The target was a bacterial DUF507 family protein.

Target sequence: MADQNETMSSLQQQTLSQLVKDLGIDSLPEDKQNELIIKMTEILLKRIFLETMEKLGDQGREEYEKMSEGQVEPEQVAAFFKDKIRNYDEMVETIVNEFREEMLGANS

Starting nanobody, numbered sequentially along the chain: EVQLVESGGGLVQPGGSLRLSCAASGRTFFTNAIGWFRQAPGQEREFVALIRLSSGSTDYSDSAKGRFTISRDNAKNTVYLQMNSLKPEDTGVYFCAARLLLFYLWAYWGQGTQVTVSS

This is the structural model for those sequences.
């Protein structure tokens, strides 16, 4: 059970690795790559969190916060999100793709 | 990212007291709680206590209730675990950890500090 939480974190990093490659960041000095990866990670997690909270609605957010009152495994929280939000995995993928488009097509 | 450094562990007699400190540094993305876990040799890491960073509310394991108090000093960005009435069963390595908001995942961990309760 605990290994799944580490796996979820690793999958998020693997997704960012592909984005780093798509954006050409892997050609930069290592310290610059690390700085950008950290900033991108923070932006993506913030967007996923905010969209998740919006999609849950008032009752869903209340249930989510109540889960924090005890010991809860992250896989239980993930299952809760998938139960409450239709196509949650696609929502997350959409956010990542929109971020990629912003970074590649930033003309504004 | 987030760095957590524990201190204050040591050897103490049964019935004694000890105060652990967890100094947090670095950037935290939506960290919503800091907590303490412990691990005895040959056993799984177990939850001891947590404090929520926005509300200050706390939770304790059954073994910690009434004996341990978790608190926070915002000025020093430090979380404390006051342990009173210590028993040999409290012996173990105590880890500080930070919980992320999104999945309530305990994502950042310190190196641990040894607590030994023995006559």
């Amino acid at each position: 059970m605990a290994d799944q939480n580490e796996t979820m974190s690793s999958l998020q990093q693997q997704t960012l690795s592909q984005l780093v490659k798509d954006l050409g960041i892997d050609s930069l000095p290592e310290d610059k790559q690390n700085e950008l990866i950290i900033k991108m990670t923070e932006i993506l997690l913030k967007r996923i969190f905010l969209e998740t909270m919006e999609k849950l609605g008032d009752q869903g957010r209340e249930e989510y916060e109540k889960m924090s009152e005890g010991q809860v495994e992250p896989e239980q929280v993930a299952a809760f999100f998938k139960d409450k939000i239709r196509n949650y995995d696609e929502m997350v993928e959409t956010i990542v793709n929109e971020f990629r488009e912003e970074m590649l097509g930033a003309n504004s | 990212e987030v760095q957590l450094v524990e201190s204050g562990g040591g050897l103490v007699q049964p019935g004694g007291s000890l105060r652990l400190s967890c100094a947090a540094s670095g950037r935290t993305f939506f960290t919503n709680a800091i907590g303490w876990f412990r691990q005895a040799p040959g056993q799984e890491r177990e939850f001891v206590a947590l404090i929520r960073l926005s509300s200050g509310s706390t939770d304790y394991s059954d073994s910690a209730k009434g004996r341990f108090t978790i608190s926070r000093d915002n000025a020093k960005n430090t979380v404390y675990l006051q342990m009173n009435s210590l028993k040999p069963e409290d012996t173990g390595v105590y880890f500080c950890a930070a919980r992320l908001l999104l999945f309530y995942l305990w994502a950042y961990w310190g190196q641990g500090t040894q607590v030994t309760v023995s006559s």

All structures and binding effects here were computed rather than measured, and they may be mistaken.

## Mutant 1: F30S and Y104G

What F30S and Y104G produced was weaker predicted binding. In the starting nanobody, F30 of CDR1 lay against target K46, while Y104 of CDR3 nestled among target Y64, M67, S68, V72 and V77 and hydrogen-bonded to the Y64 backbone. The mutant could not be placed reliably on the target. Removing both rings probably sacrificed too much buried surface, and the start remained the parent sequence.

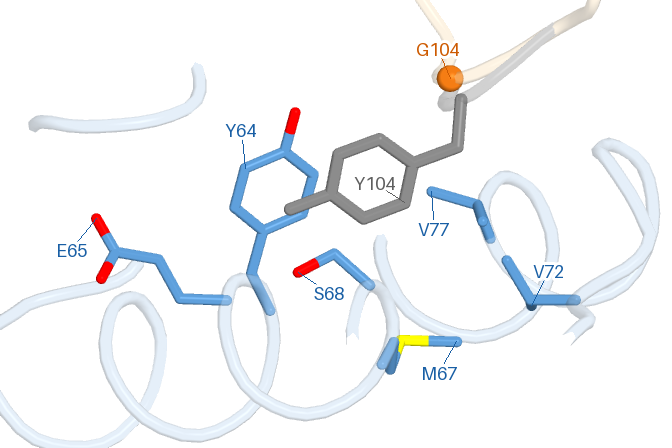
Y104G overlaid on the parent's pose near target Y64, M67, S68, V72 and V77, with the old side chain gray, the new one orange and target residues blue. Each close-up shows one of several predicted models, with close polar atoms joined by dashes; the description keeps to bonds found in a majority of the models.

## Mutant 2: F30E and F103N

With F30E and F103N, the modelled association seemed to deteriorate. Binder F30 had touched target K46, and F103 had occupied a nonpolar patch formed by target M8, P74, V77, A78 and F81. No dependable complex emerged. Glutamate might in principle have paired with the lysine, but a small, polar asparagine was presumably a poor match for that patch. Neither swap was kept.

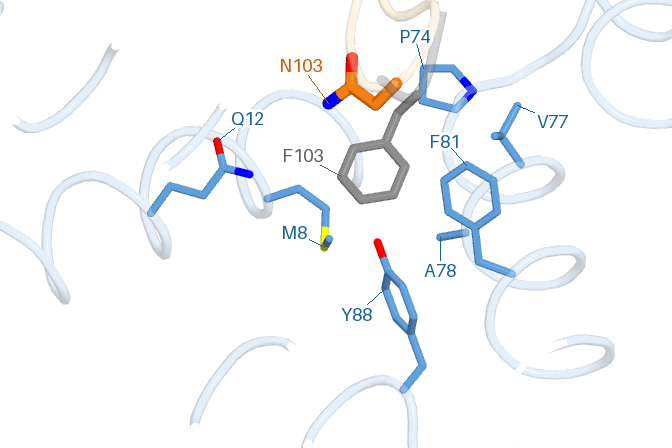
F103N overlaid on the parent's pose among target M8, P74, V77, A78 and F81.

## Mutant 3: R27H and L101V

With R27H and L101V, the binder was expected to bind more tightly. In CDR1, R27 had formed a salt bridge with target E42, which histidine only grazed. In CDR3, valine preserved leucine's contact with target F49. Binder F29 left target E42, but the backbone of binder E1 hydrogen-bonded to it, R99 bonded to the target's G70 backbone, and L102 reached target T52. These gains may have outweighed the lost salt bridge. The mutant became the parent sequence.

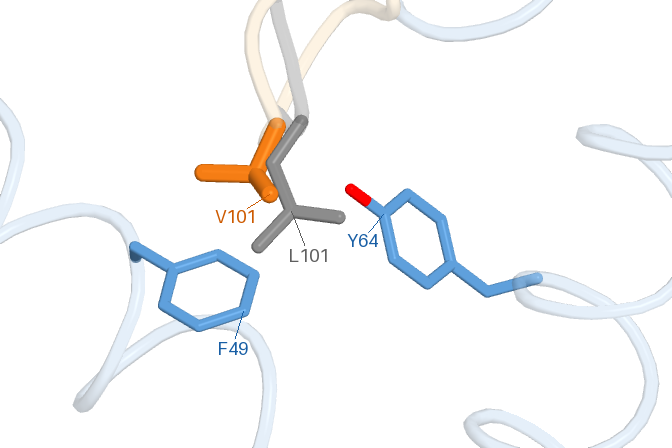
L101V beside target F49 and Y64.

## Mutant 4: R52A and Y108R

The predicted result of R52A and Y108R was tighter binding. In the parent sequence, R52 of CDR2 made a salt bridge with target E65 and a hydrogen bond to S68, whereas alanine scarcely reached the surface. Binder S57 now hydrogen-bonded to the target's E69 backbone and L50 met target Q71, although F103 lost target P74 and V77. Removing the long arginine perhaps let CDR2 settle closer. Binder position 108 made no lasting contact in either form. Both swaps were carried forward.

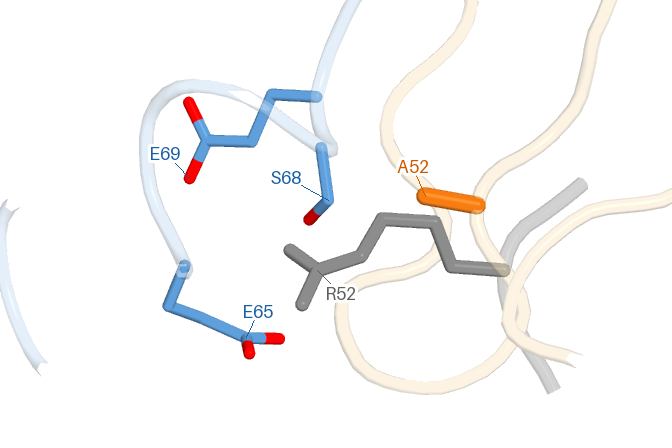
R52A beside target E65, S68 and E69.

## Mutant 5: L50R and L102M

With L50R and L102M, the computed association deteriorated sharply. Binder L50 had rested on the target loop at G70 and Q71, and L102 had fitted among the target's helical residues I48, F49, T52 and F81. The mutant had no convincing placement. A long, charged arginine may have disturbed the loop contact, or flexible methionine may have fitted less snugly than leucine. The parent sequence stood.

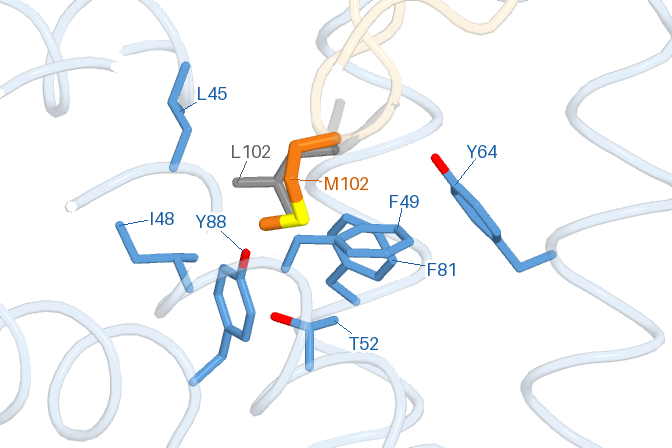
L102M among target L45, I48, F49, T52 and F81.

## Mutant 6: V101I and Y104L

With V101I and Y104L, the nanobody was expected to hold the target more tightly. Isoleucine, one carbon larger than valine, reached target L45 as well as F49. Leucine gave up the tyrosine's hydrogen bond and its contact with target M67, yet retained Y64, S68, V72 and V77. Binder F30 also gained contact with target E42. Well-fitted nonpolar packing thus appeared sufficient at position 104, without a hydroxyl. Both swaps entered the parent sequence.

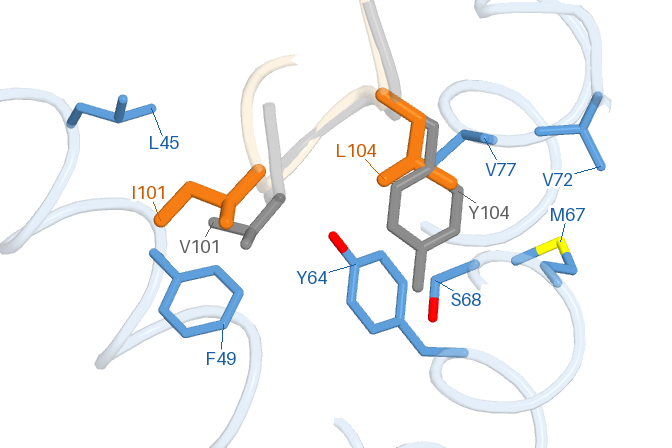
V101I and Y104L with target L45, F49, Y64, S68, V72 and V77.

## Mutant 7: F29Y and L102F

What F29Y and L102F yielded in the prediction was weaker binding. Neither ring at binder position 29 engaged the target steadily. Binder L102 had been surrounded by target L45, I48, F49, T52 and F81, with its backbone hydrogen-bonded to Y64. Phenylalanine touched only target K46 and F49, and the binder shifted, drawing its F30 and I101 off target L45. The ring was probably too bulky for the leucine's niche. The swaps were discarded.

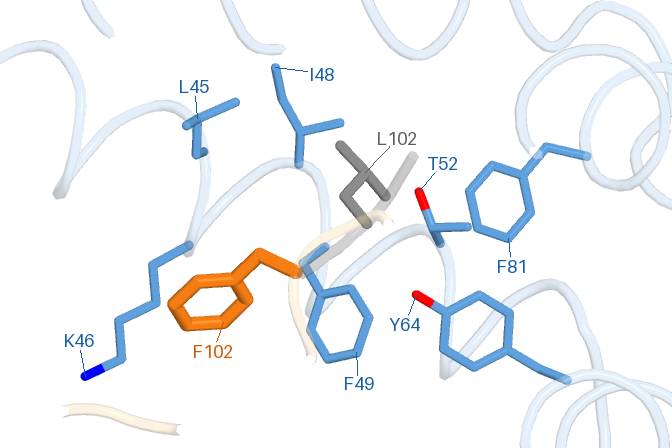
L102F near target L45, K46, I48, F49, T52 and F81.

## Mutant 8: D59Q and L104I

With D59Q and L104I, the modelled association seemed to worsen greatly. Binder D59 had touched target G70 and hydrogen-bonded to the Q71 backbone, while L104 had lain against target Y64, S68, V72 and V77. No trustworthy arrangement was found. Glutamine's extra length or isoleucine's branching near the backbone could each have spoiled a close fit, and the parent sequence was retained.

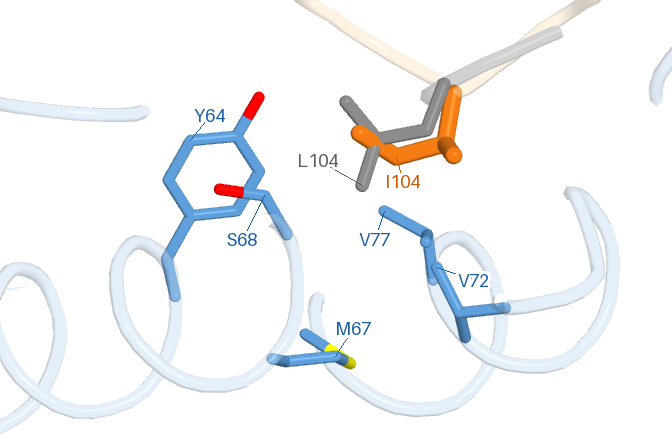
L104I among target Y64, M67, S68, V72 and V77.

## Mutant 9: I101G and L104G

With I101G and L104G, the binder was expected to bind far less tightly. Position 101 lost its packing against target L45 and F49, making only a backbone hydrogen bond to Y64, and position 104 merely brushed the surface. Binder L102 also lost target L45 and T52. The glycines likely left hydrophobic surface uncovered and loosened CDR3. Neither was kept.

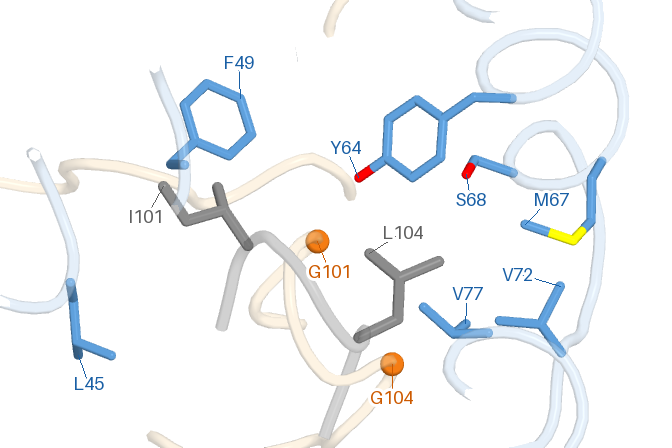
I101G and L104G with target L45, F49, Y64, V72 and V77.

## Mutant 10: R99W and F103V

R99W and F103V gave much weaker predicted binding. Binder R99 had hydrogen-bonded to the backbone of target S68 and G70, and F103 had spanned target M8, A78, F81 and Y88. The mutant's position on the target was uncertain. Tryptophan presumably could not reproduce arginine's reach to backbone carbonyls, nor valine cover the area of a phenyl ring. The parent sequence was unchanged.

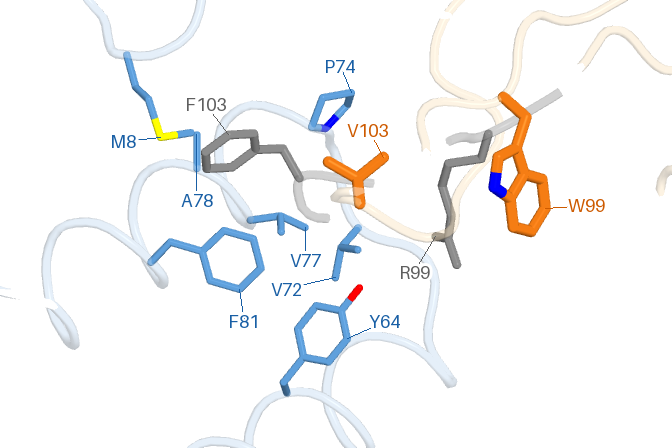
R99W and F103V with target M8, Y64, V72, A78 and F81.

## Mutant 11: F30M and L50A

With F30M and L50A, the computed association fell off steeply. Binder F30 had covered target E42, L45 and K46, of which methionine kept only L45. Alanine lost leucine's hold on target G70 and Q71, and binder S57 and D59 lost their hydrogen bonds to the target backbone. This suggested that L50 helped to position its polar neighbours in CDR2. Both swaps were dropped.

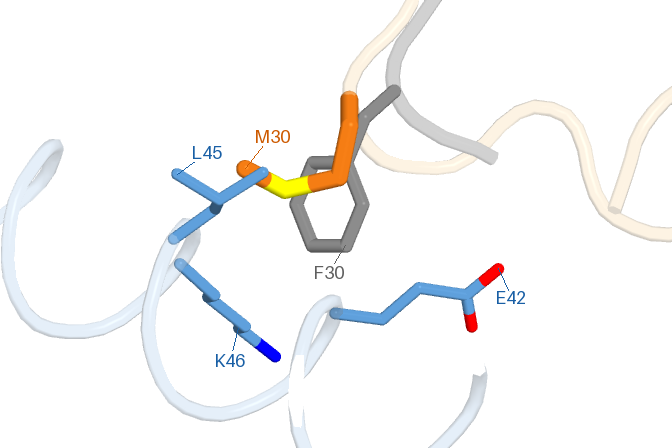
F30M beside target E42, L45 and K46.

## Mutant 12: T58N and L104I

With T58N and L104I, the nanobody was expected to bind much less tightly. Binder T58 had only skimmed target E69, and asparagine made no stable contact. Isoleucine touched the same target residues as leucine, but binder S57 lost its bond to target E69, I101 lost target L45, and F103 lost target A78. The altered branching may have nudged neighbouring residues, though T58N could also have contributed. The parent sequence stayed.

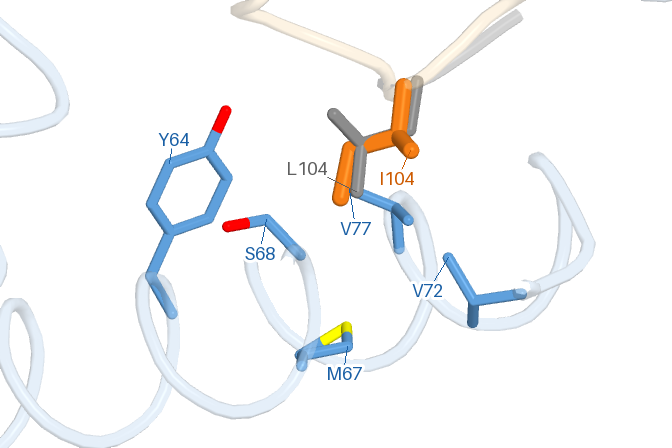
L104I with target Y64, S68, V72 and V77.

## Mutant 13: F30L and L50E

What F30L and L50E produced was far weaker binding in the model. Binder F30 had lain along the target helix at E42, L45 and K46, and L50 against target G70 and Q71. No reliable complex was obtained. Leucine offered less surface than the ring, and a carboxylate was probably costly to bury against the loop, close to acidic target E69. Neither swap was adopted.

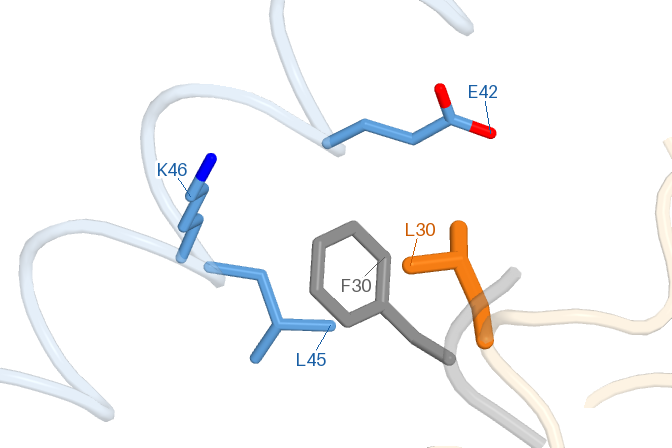
F30L overlaid on the parent's pose beside target E42, L45 and K46.

## Mutant 14: L50Y and L105I

With L50Y and L105I, the predicted association deteriorated severely. Isoleucine at binder position 105 maintained the contact with target P74. Tyrosine at position 50, however, left target G70 and Q71 for a glancing approach to S68 and E69, and the hydrogen bonds of binder S57 and D59 disappeared. A large ring seemed to support CDR2 no better than alanine had. The mutant was set aside.

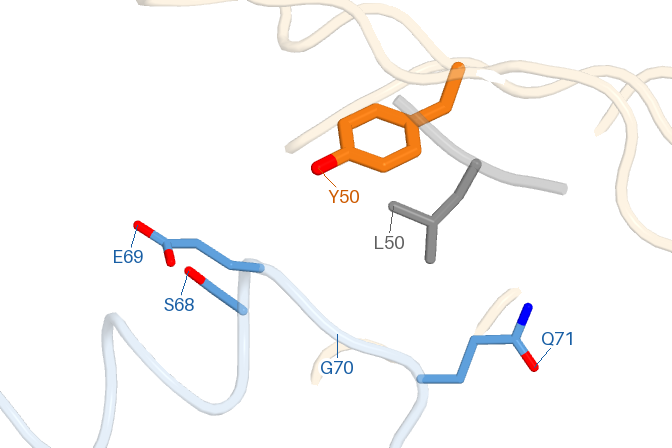
L50Y beside target S68, E69, G70 and Q71.

## Mutant 15: F30W and L104I

With F30W and L104I, the binder was expected to hold far less tightly. Tryptophan kept target K46 but lost E42 and L45. Isoleucine retained leucine's partners and added target M67, yet binder I101 again slipped off target L45. Poorer coverage of that helix was a plausible cause, although the effects of the two swaps could not be separated. The parent sequence was kept.

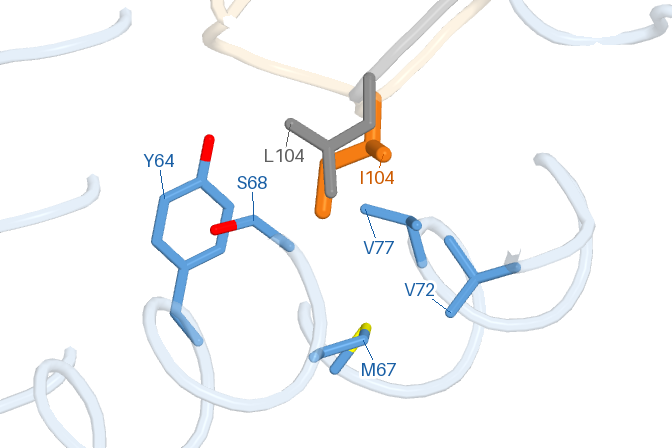
L104I surrounded by target Y64, M67, S68, V72 and V77.

## Mutant 16: L50N and I101T

The computed effect of L50N and I101T was much weaker binding. Asparagine hardly reached target G70 and Q71, and binder S57 and D59 once more lost their hydrogen bonds. Threonine held target F49 but not L45. Both sites apparently preferred a hydrocarbon side chain to a somewhat smaller polar one, and neither swap was retained.

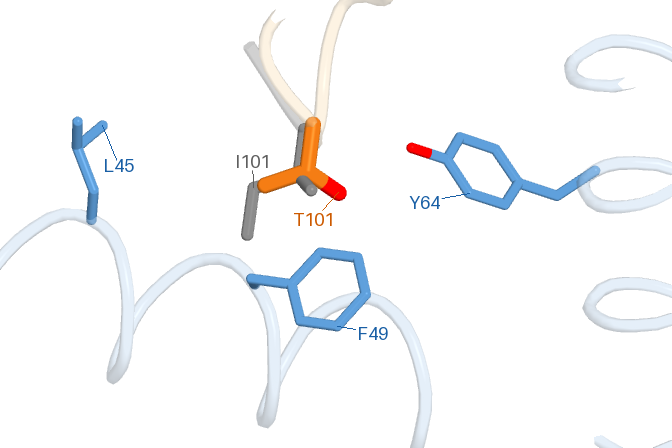
I101T beside target L45, F49 and Y64.

## Mutant 17: S57R and W106T

With S57R and W106T, the modelled association seemed to weaken drastically. Binder S57 had hydrogen-bonded to the backbone of target E69, and W106 to target Q71. The mutant could not be positioned with confidence. Arginine was perhaps too large for serine's close approach, and threonine too short to replace the indole as a bonding partner. The swaps were not carried forward.

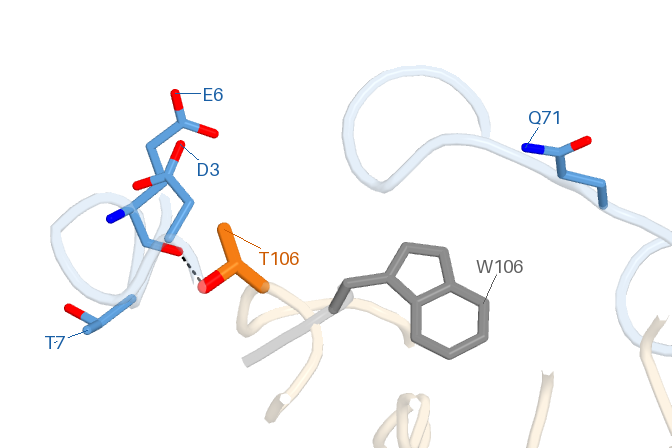
W106T near target D3, E6, T7 and Q71.

## The final design and the target's preferences

The best design was mutant 6, which carried R27H, R52A, L101I (by way of valine), Y104L and Y108R. It was predicted to bind far better than the start, and its interface was modelled with confidence.

Final sequence: EVQLVESGGGLVQPGGSLRLSCAASGHTFFTNAIGWFRQAPGQEREFVALIALSSGSTDYSDSAKGRFTISRDNAKNTVYLQMNSLKPEDTGVYFCAARLILFLLWARWGQGTQVTVSS

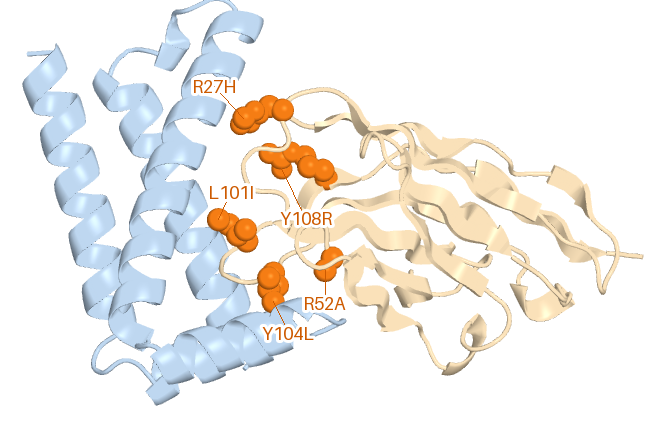
The whole final complex, with the target pale blue, the binder pale orange and side chains that differ from the start shown as orange spheres.

The predictions favored a closely fitted hydrophobic CDR3 against the target's helices. This meant isoleucine at 101 for target L45 and F49, leucine at 102 for the niche around target I48, T52 and F81, phenylalanine at 103 for target M8, A78, F81 and Y88, and leucine at 104 for target Y64, V72 and V77. In CDR1, phenylalanine at 30 was preferred over target E42, L45 and K46.

Along target S68 to Q71, they favored a leucine at binder position 50, flanked by hydrogen bonds from S57, D59, R99 and W106, mostly to the target backbone. The salt bridges made by binder R27 and R52 appeared dispensable.

Because the swaps came in pairs, each single-residue preference remained an inference. Within that limit, the predictions argued against glycine or small polar residues in the binder's hydrophobic stretch, a ring at 102, isoleucine at 104, and every replacement tried at 30 and 50. Shape seemed to matter as much as hydrophobicity.